The nanobody covered a largely helical surface of an ArnR1-like winged helix-turn-helix domain-containing protein from Adhaeribacter. Aromatic and aliphatic side chains lined the target's N-terminal stretch, with a more charged patch alongside. All structures and binding outcomes here are computed predictions, with no affinity measurements behind them.

Target: MNLNFTNYQKYTNHLISAEQKQFDQHRKHILQFCRDAQSRCAILKHIEVAESYENYKKYIVRLITERFLNYTDPRHPQSPKQTFVITQKGLNYLKAIS

Starting nanobody: QVQLVESGGGLVQAGDSLRLSCAASGRNYPIDIMGWFRQALGKEREFVAVISSDGGTAYYTDSVKGRFTISRDNAKNTVYLQMNSLKPEDTAVYYCARKVLVINERTGETRLVNYWGQGTQVTVSS

Predicted complex (target, then binder):
């Protein structure tokens, strides 16, 4: 490993630390907000990110896949009236990160 | 599943400009740091430039500061390297690099994964 690769690692670690902190904050705020059922638009507006399909996937669909959030109407997953609520796993996670 | 495809390399004269492109395939990652490396014949691979996921922050190795600019277009999932005032010592194979955050869907654990392109040749004649 040479000095130049060490500089790359230093710069990427700096960028990652800042971005990881922001990403973790967004996830925490979504889970807190979704203690009550919330719509896609309300969630993305709450964390102040653009209301795009990419952000829906990045922030909401990912939490559902990880089982921290769930659909309130699983029979109609693509309904425009769909809302999302925190799961028991999500509540445990919030408690653990104090 | 992630593939990085570089293009834009070629043979140019000293003082010329070139723009390299790297198209990334694969998923939309929560953290997606991209950059460029180069390797001249007989030398170790060296870092050239790296850019933040949103494109707002960039770092450069000293020898290219003021001449090279890294940028990205996230709608196209593509990173660019604009190379101005090229010198013979810039001659190298240029590699695209990508570092992404992957979330384990079962456990919620995160890890960083590195991907590399196959490279594009840039040759600067005097």
């Amino acid at each position: 490993m040479n000095l130049n690769f060490t500089n790359y690692q230093k710069y990427t670690n700096h960028l990652i630390s800042a971005e990881q902190k922001q990403f973790d904050q967004h996830r925490k705020h979504i889970l807190q907000f979704c203690r009550d059922a919330q719509s896609r638009c309300a969630i993305l507006k709450h964390i102040e990110v653009a209301e795009s399909y990419e952000n829906y996937k990045k922030y909401i669909v990912r939490l559902i896949t990880e089982r921290f959030l769930n659909y309130t109407d699983p029979r109609h997953p693509q309904s425009p009236k769909q809302t999302f609520v925190i799961t028991q796993k999500g509540l445990n996670y919030l408690k653990a990160i104090s | 599943q992630v593939q990085l495809v570089e293009s834009g390399g070629g043979l140019v004269q000293a003082g010329d400009s070139l723009r390299l492109s790297c198209a990334a395939s694969g998923r939309n990652y929560p953290i997606d740091i991209m950059g460029w490396f180069r390797q001249a014949l007989g030398k170790e691979r060296e870092f050239v430039a790296v850019i933040s996921s949103d494109g707002g922050t960039a770092y450069y190795t000293d020898s290219v500061k003021g001449r090279f600019t890294i940028s990205r277009d996230n709608a196209k999932n593509t990173v660019y390297l604009q190379m101005n005032s090229l010198k013979p010592e810039d001659t190298a194979v240029y590699y695209c690099a990508r570092k992404v955050l992957v979330i384990n869907e079962r456990t919620g654990e995160t890890r960083l994964v590195n991907y590399w392109g196959q490279g594009t040749q840039v040759t600067v004649s005097s």

Numbering runs sequentially along each chain, not by an antibody scheme. Each design made one change to the binder and was compared with the best design so far.

## Design 1: Asp32 to Tyr

Changing Asp32 to Tyr in CDR1 weakened the modelled interaction. The aspartate had only grazed target Glu19, and the tyrosine variant could not be placed reliably, leaving the cause unclear.

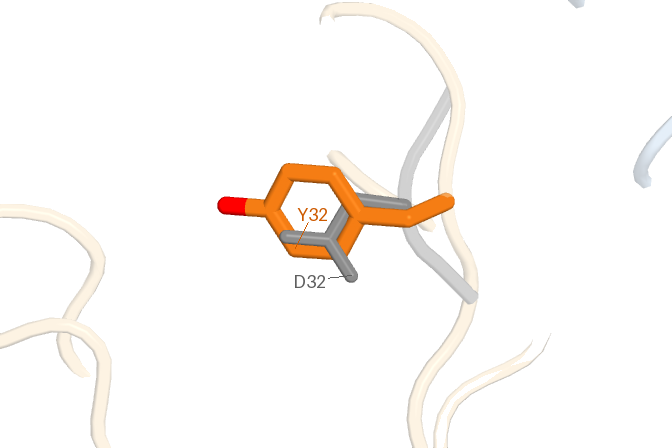
Asp32 to Tyr laid onto the earlier pose, with the old side chain gray and the new one orange; target residues, blue in close-ups, are too distant to be drawn here. Only one of the repeated predictions is pictured each time, with dashes for its possible hydrogen bonds; the discussion ignores those that don't recur across predictions.

## Design 2: Pro30 to Gly

With Pro30 to Gly in CDR1, the modelled interface improved greatly, and this became the best design so far. Proline had rested against target Phe23 and Arg62, whereas glycine only brushed Glu19 and Lys58. The gains came elsewhere: binder Tyr29 lay against target Arg62 and made a backbone hydrogen bond with it, and binder Ile103 reached target Thr65. A more flexible backbone may have let the neighbouring residues settle better.

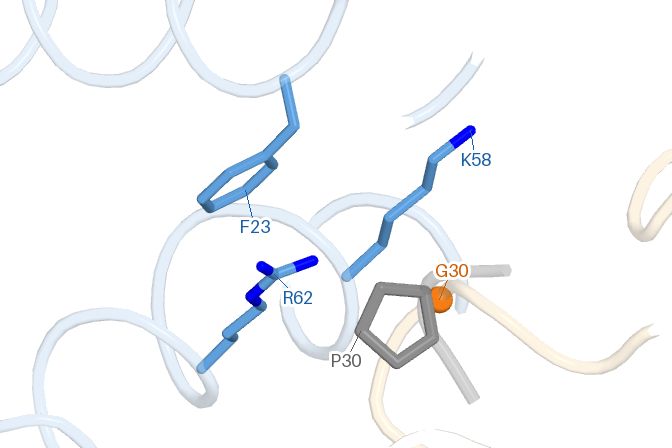
Pro30 to Gly, with target Phe23, Lys58 and Arg62.

## Design 3: Ser52 to Trp

Ser52 to Trp in CDR2 was predicted to bind far worse. Serine had sat against target Leu15, and tryptophan gave no dependable pose. There was probably too little room beside the helix for an indole ring.

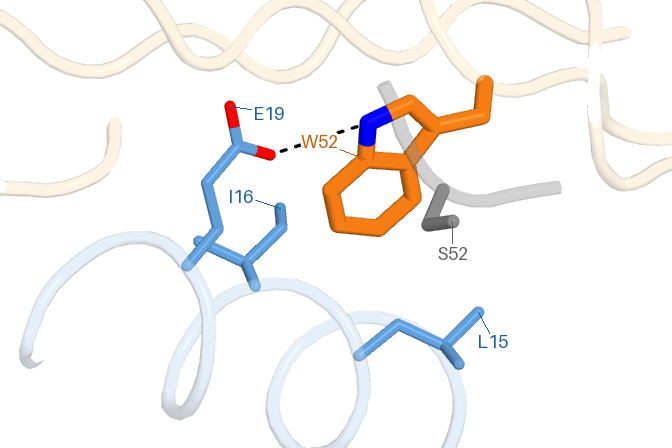
Ser52 to Trp, with target Leu15, Ile16 and Glu19.

## Design 4: Arg106 to Asn

Predicted binding was essentially unchanged by Arg106 to Asn in CDR3. Arginine had made only glancing contact with target Arg67, while asparagine formed a backbone hydrogen bond with it. Neither that bond nor the removal of a positive charge brought a clear benefit, so Arg106 stayed.

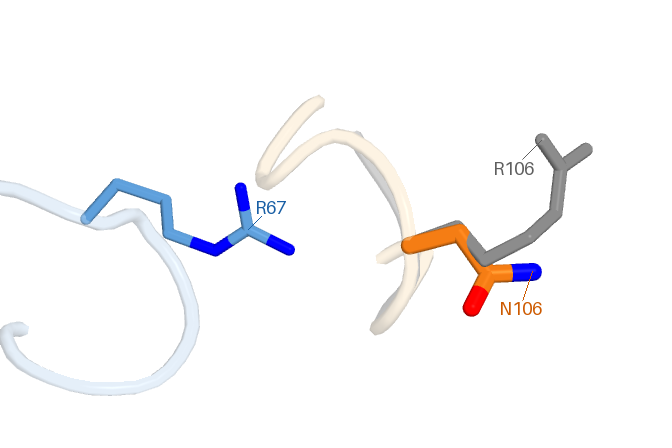
Arg106 to Asn, with target Arg67.

## Design 5: Arg106 to Lys

Arg106 to Lys left the modelled interaction about as strong as before and was not adopted. Lysine kept both the charge and the faint contact with target Arg67. Together with the asparagine result, this suggested that the side chain here mattered little.

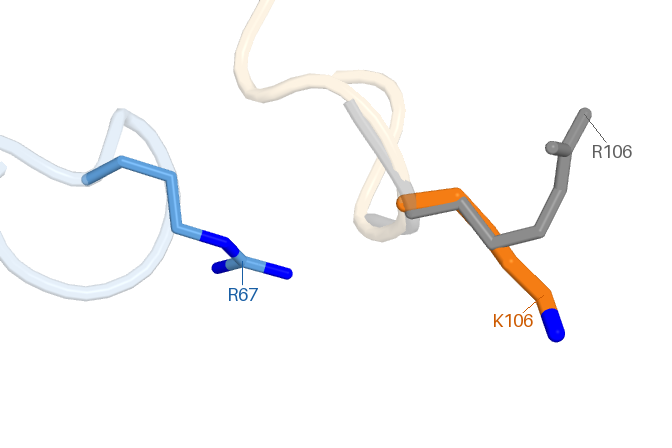
Arg106 to Lys, with target Arg67.

## Design 6: Tyr59 to Asn

The modelled interface deteriorated sharply with Tyr59 to Asn in CDR2. The tyrosine had covered target Tyr11 and Leu15, and without it the binder found no convincing placement. A short polar side chain was presumably a poor substitute on this hydrophobic patch.

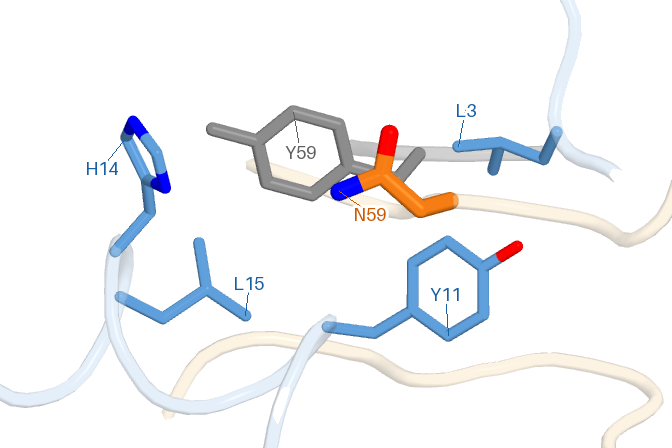
Tyr59 to Asn, with target Leu3, Tyr11, His14 and Leu15.

## Design 7: Ile33 to Phe

Ile33 to Phe in CDR1 was expected to reduce affinity greatly. Isoleucine had nestled against target Leu15 and Ile16, while the phenylalanine variant's position was uncertain. Both residues are hydrophobic, so the ring's size and shape were the likely problem.

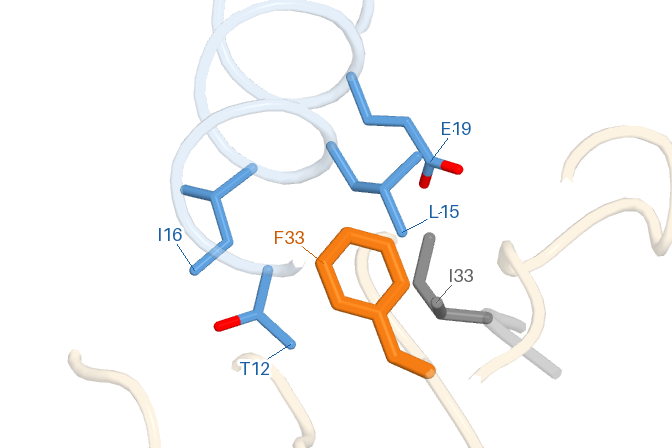
Ile33 to Phe, with target Thr12, Leu15, Ile16 and Glu19.

## Design 8: Gly30 to Thr

Predicted binding was reduced by Gly30 to Thr. Glycine had skimmed target Glu19 and Lys58, whereas threonine leaned on Phe23, as proline once had. Binder Tyr29 lost its packing and backbone hydrogen bond with target Arg62, and binder Ile103 left target Thr65. Both proline and threonine restrict the backbone more than glycine, which supports the idea that this loop needed freedom.

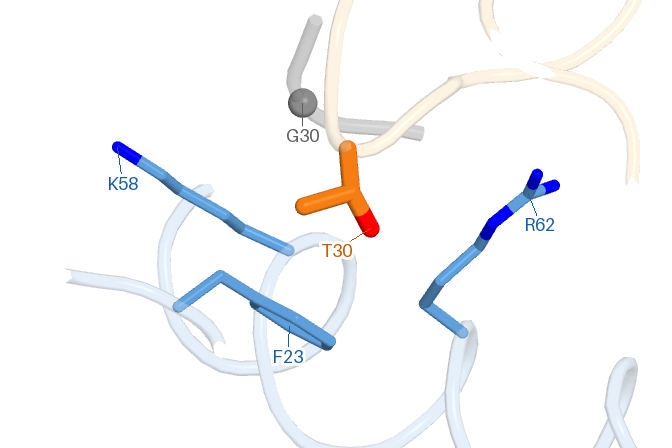
Gly30 to Thr, with target Phe23, Lys58 and Arg62.

## Design 9: Thr110 to Ile

Thr110 to Ile in CDR3 made the modelled interaction weaker. Threonine had fitted against target Glu66, but isoleucine hardly reached it, and the backbone hydrogen bond between binder Ser53 and target Glu19 disappeared. A larger, nonpolar group may have suited this acidic neighbour less well.

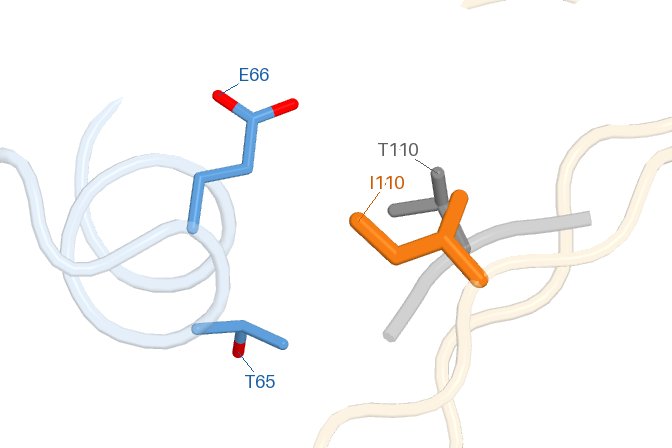
Thr110 to Ile, with the old binder laid onto the new pose beside target Thr65 and Glu66.

## Design 10: Glu105 to Arg

Glu105 to Arg in CDR3 was expected to enhance affinity and joined Gly30 in the best design so far. Both the old and new residues made a backbone hydrogen bond with target Arg67, so the contacts did not explain the gain. Simple charge pairing would have favored glutamate beside that arginine.

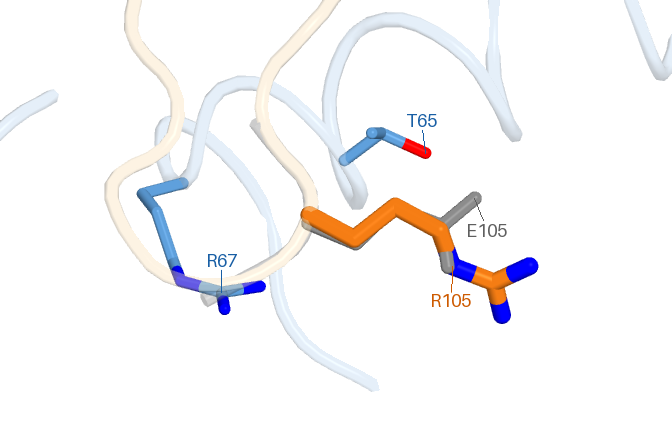
Glu105 to Arg, with target Thr65 and Arg67.

## Design 11: Tyr59 to Ile

The design carrying Tyr59 to Ile was predicted to bind worse. Isoleucine kept the contact with target Tyr11 but lost Leu15. Binder Ile33 and Ala97 gained contacts with target Thr12 and Tyr8, respectively, and binder Lys99 hydrogen-bonded to target Gln9. However, binder Phe47 and Thr61 lost their hydrogen bonds with target Asn4. Hydrophobicity alone apparently could not replace the ring's reach.

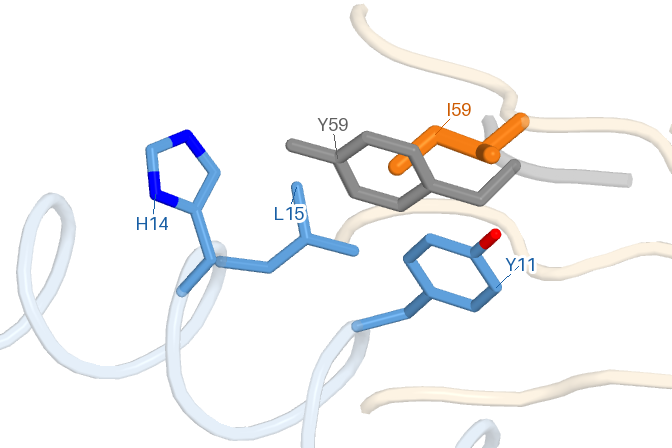
Tyr59 to Ile, with target Tyr11, His14 and Leu15.

## Design 12: Ile51 to Trp

Ile51 to Trp in CDR2 greatly reduced predicted binding. Isoleucine had been only marginally in touch with target Leu15, yet the variant had no trustworthy pose. This position usually faces into the nanobody's core, so tryptophan may have distorted the loop from within.

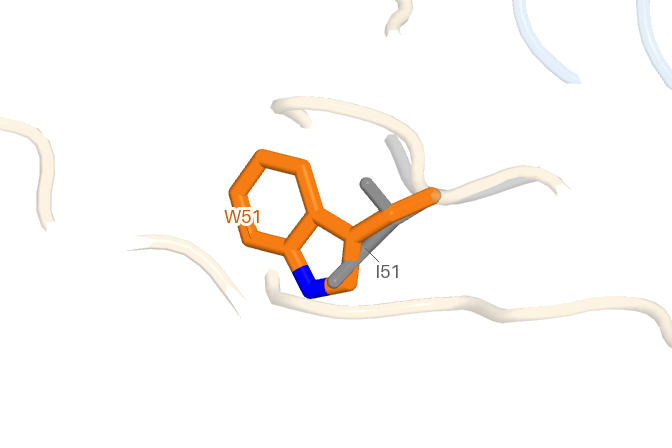
Ile51 to Trp laid onto the earlier pose, with no target residue near enough to be drawn.

## Design 13: Thr110 to Arg

With Thr110 to Arg, the modelled interface deteriorated. Where threonine had simply rested against target Glu66, arginine formed a salt bridge with it and a hydrogen bond with target Gln20. Binder Phe47 also gained packing against target Asn4. But the new positive charge lay close to target Arg62, and repulsion may have outweighed these gains. As isoleucine had also fared worse, the site seemed to prefer a small polar residue.

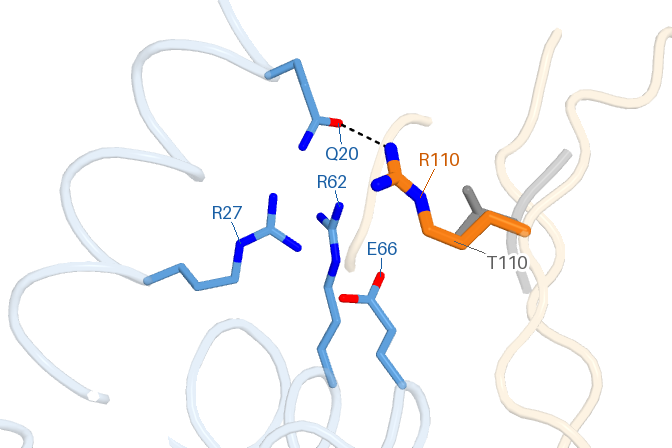
Thr110 to Arg, with target Gln20, Arg27, Arg62 and Glu66.

## Design 14: Val50 to Phe

The modelled interaction grew weaker when Val50 in CDR2 was changed to Phe. Valine had met target Leu15, and the ring added Tyr8 and Thr12. Binder Ile33, Phe47 and Tyr59 picked up target Thr12, Leu3 and Met1, respectively. In exchange, Phe47 lost target Tyr11 and its backbone hydrogen bond with Asn4, and binder Ser52 parted from target Leu15. The extra bulk seems to have displaced well-fitted neighbours.

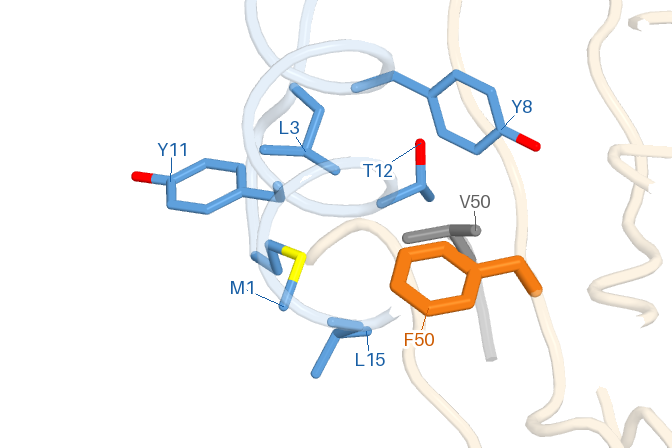
Val50 to Phe, with target Met1, Leu3, Tyr8, Tyr11, Thr12 and Leu15.

## Design 15: Ile103 to Tyr

Ile103 to Tyr in CDR3 was expected to reduce affinity. Isoleucine had spanned target Thr65 and Glu66, but tyrosine held only Thr65, and binder Thr110 lost Glu66 as well. The longer side chain may have eased the loop away from the target.

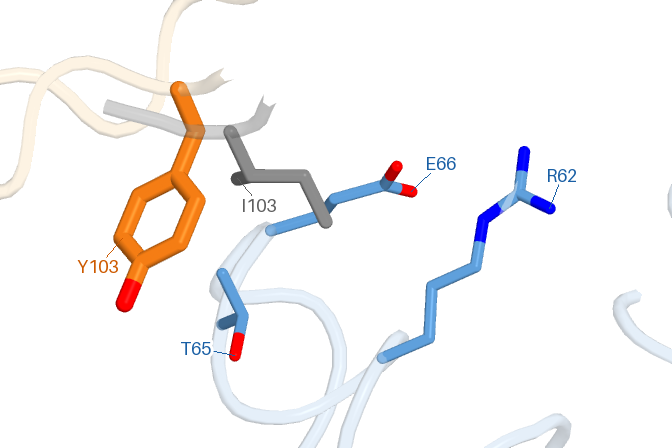
Ile103 to Tyr, with target Arg62, Thr65 and Glu66.

## Design 16: Tyr59 to Val

Tyr59 to Val reduced predicted binding. Valine kept target Tyr11 and reached Met1 but gave up Leu15. Although binder Val50 gained target Tyr11, binder Phe47 lost both that residue and its backbone hydrogen bond with target Asn4, and binder Thr57 left target Leu15. Like asparagine and isoleucine, valine was probably too small to bridge the patch.

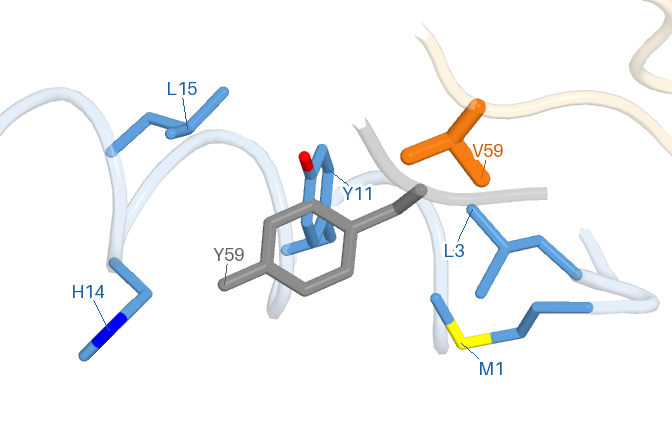
Tyr59 to Val, with target Met1, Leu3, Tyr11, His14 and Leu15.

## The resulting design

The best design overall was Design 10, combining Pro30 to Gly with Glu105 to Arg. It was predicted to bind far better than the starting nanobody, with moderate confidence in its interface. In this model, binder Tyr29 lay against target Glu54, Lys57 and Lys58, so its earlier contact with Arg62 was not a fixed feature.

Final nanobody: QVQLVESGGGLVQAGDSLRLSCAASGRNYGIDIMGWFRQALGKEREFVAVISSDGGTAYYTDSVKGRFTISRDNAKNTVYLQMNSLKPEDTAVYYCARKVLVINRRTGETRLVNYWGQGTQVTVSS

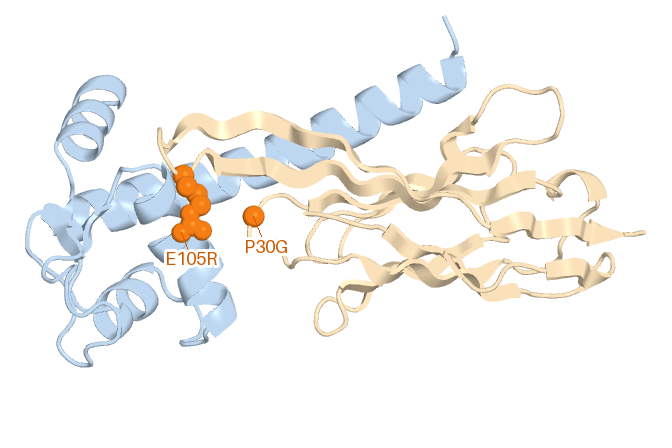
The whole final complex, with the target pale blue, the binder pale orange and the side chains that differ from the start as orange spheres.

## What the target wants from a binder

The predictions favored close-fitting cover of the target's N-terminal helical surface. Binder Phe37 and Phe47 supplied aromatic contact across target Phe5, Tyr8 and Tyr11, while binder Tyr59, preferred to every replacement tried, bridged target Tyr11 and Leu15. Target Leu15 and Ile16 were met by small or aliphatic binder residues: Ile31, Ile33, Val50, Ser52, Thr57 and Leu112. Hydrogen bonds ran from binder Glu44 to target Asn2, from binder Phe47 and Thr61 to target Asn4, and from binder Ser53 to target Glu19. Of these binder positions, only 33, 50, 52 and 59 were varied.

Toward the charged patch, the models preferred a flexible Gly30, a branched aliphatic Ile103 and a small polar Thr110, the latter two lying against target Glu66. Arg105 was favored for unclear reasons, and binder position 106 tolerated both substitutions.

The predictions argued against aromatic bulk at binder positions 32, 33, 50, 51, 52 and 103, against shrinking Tyr59 or stiffening position 30, and against a positive charge at 110 near target Arg62. New contacts tended not to help when they cost existing ones, particularly the hydrogen bonds with target Asn4.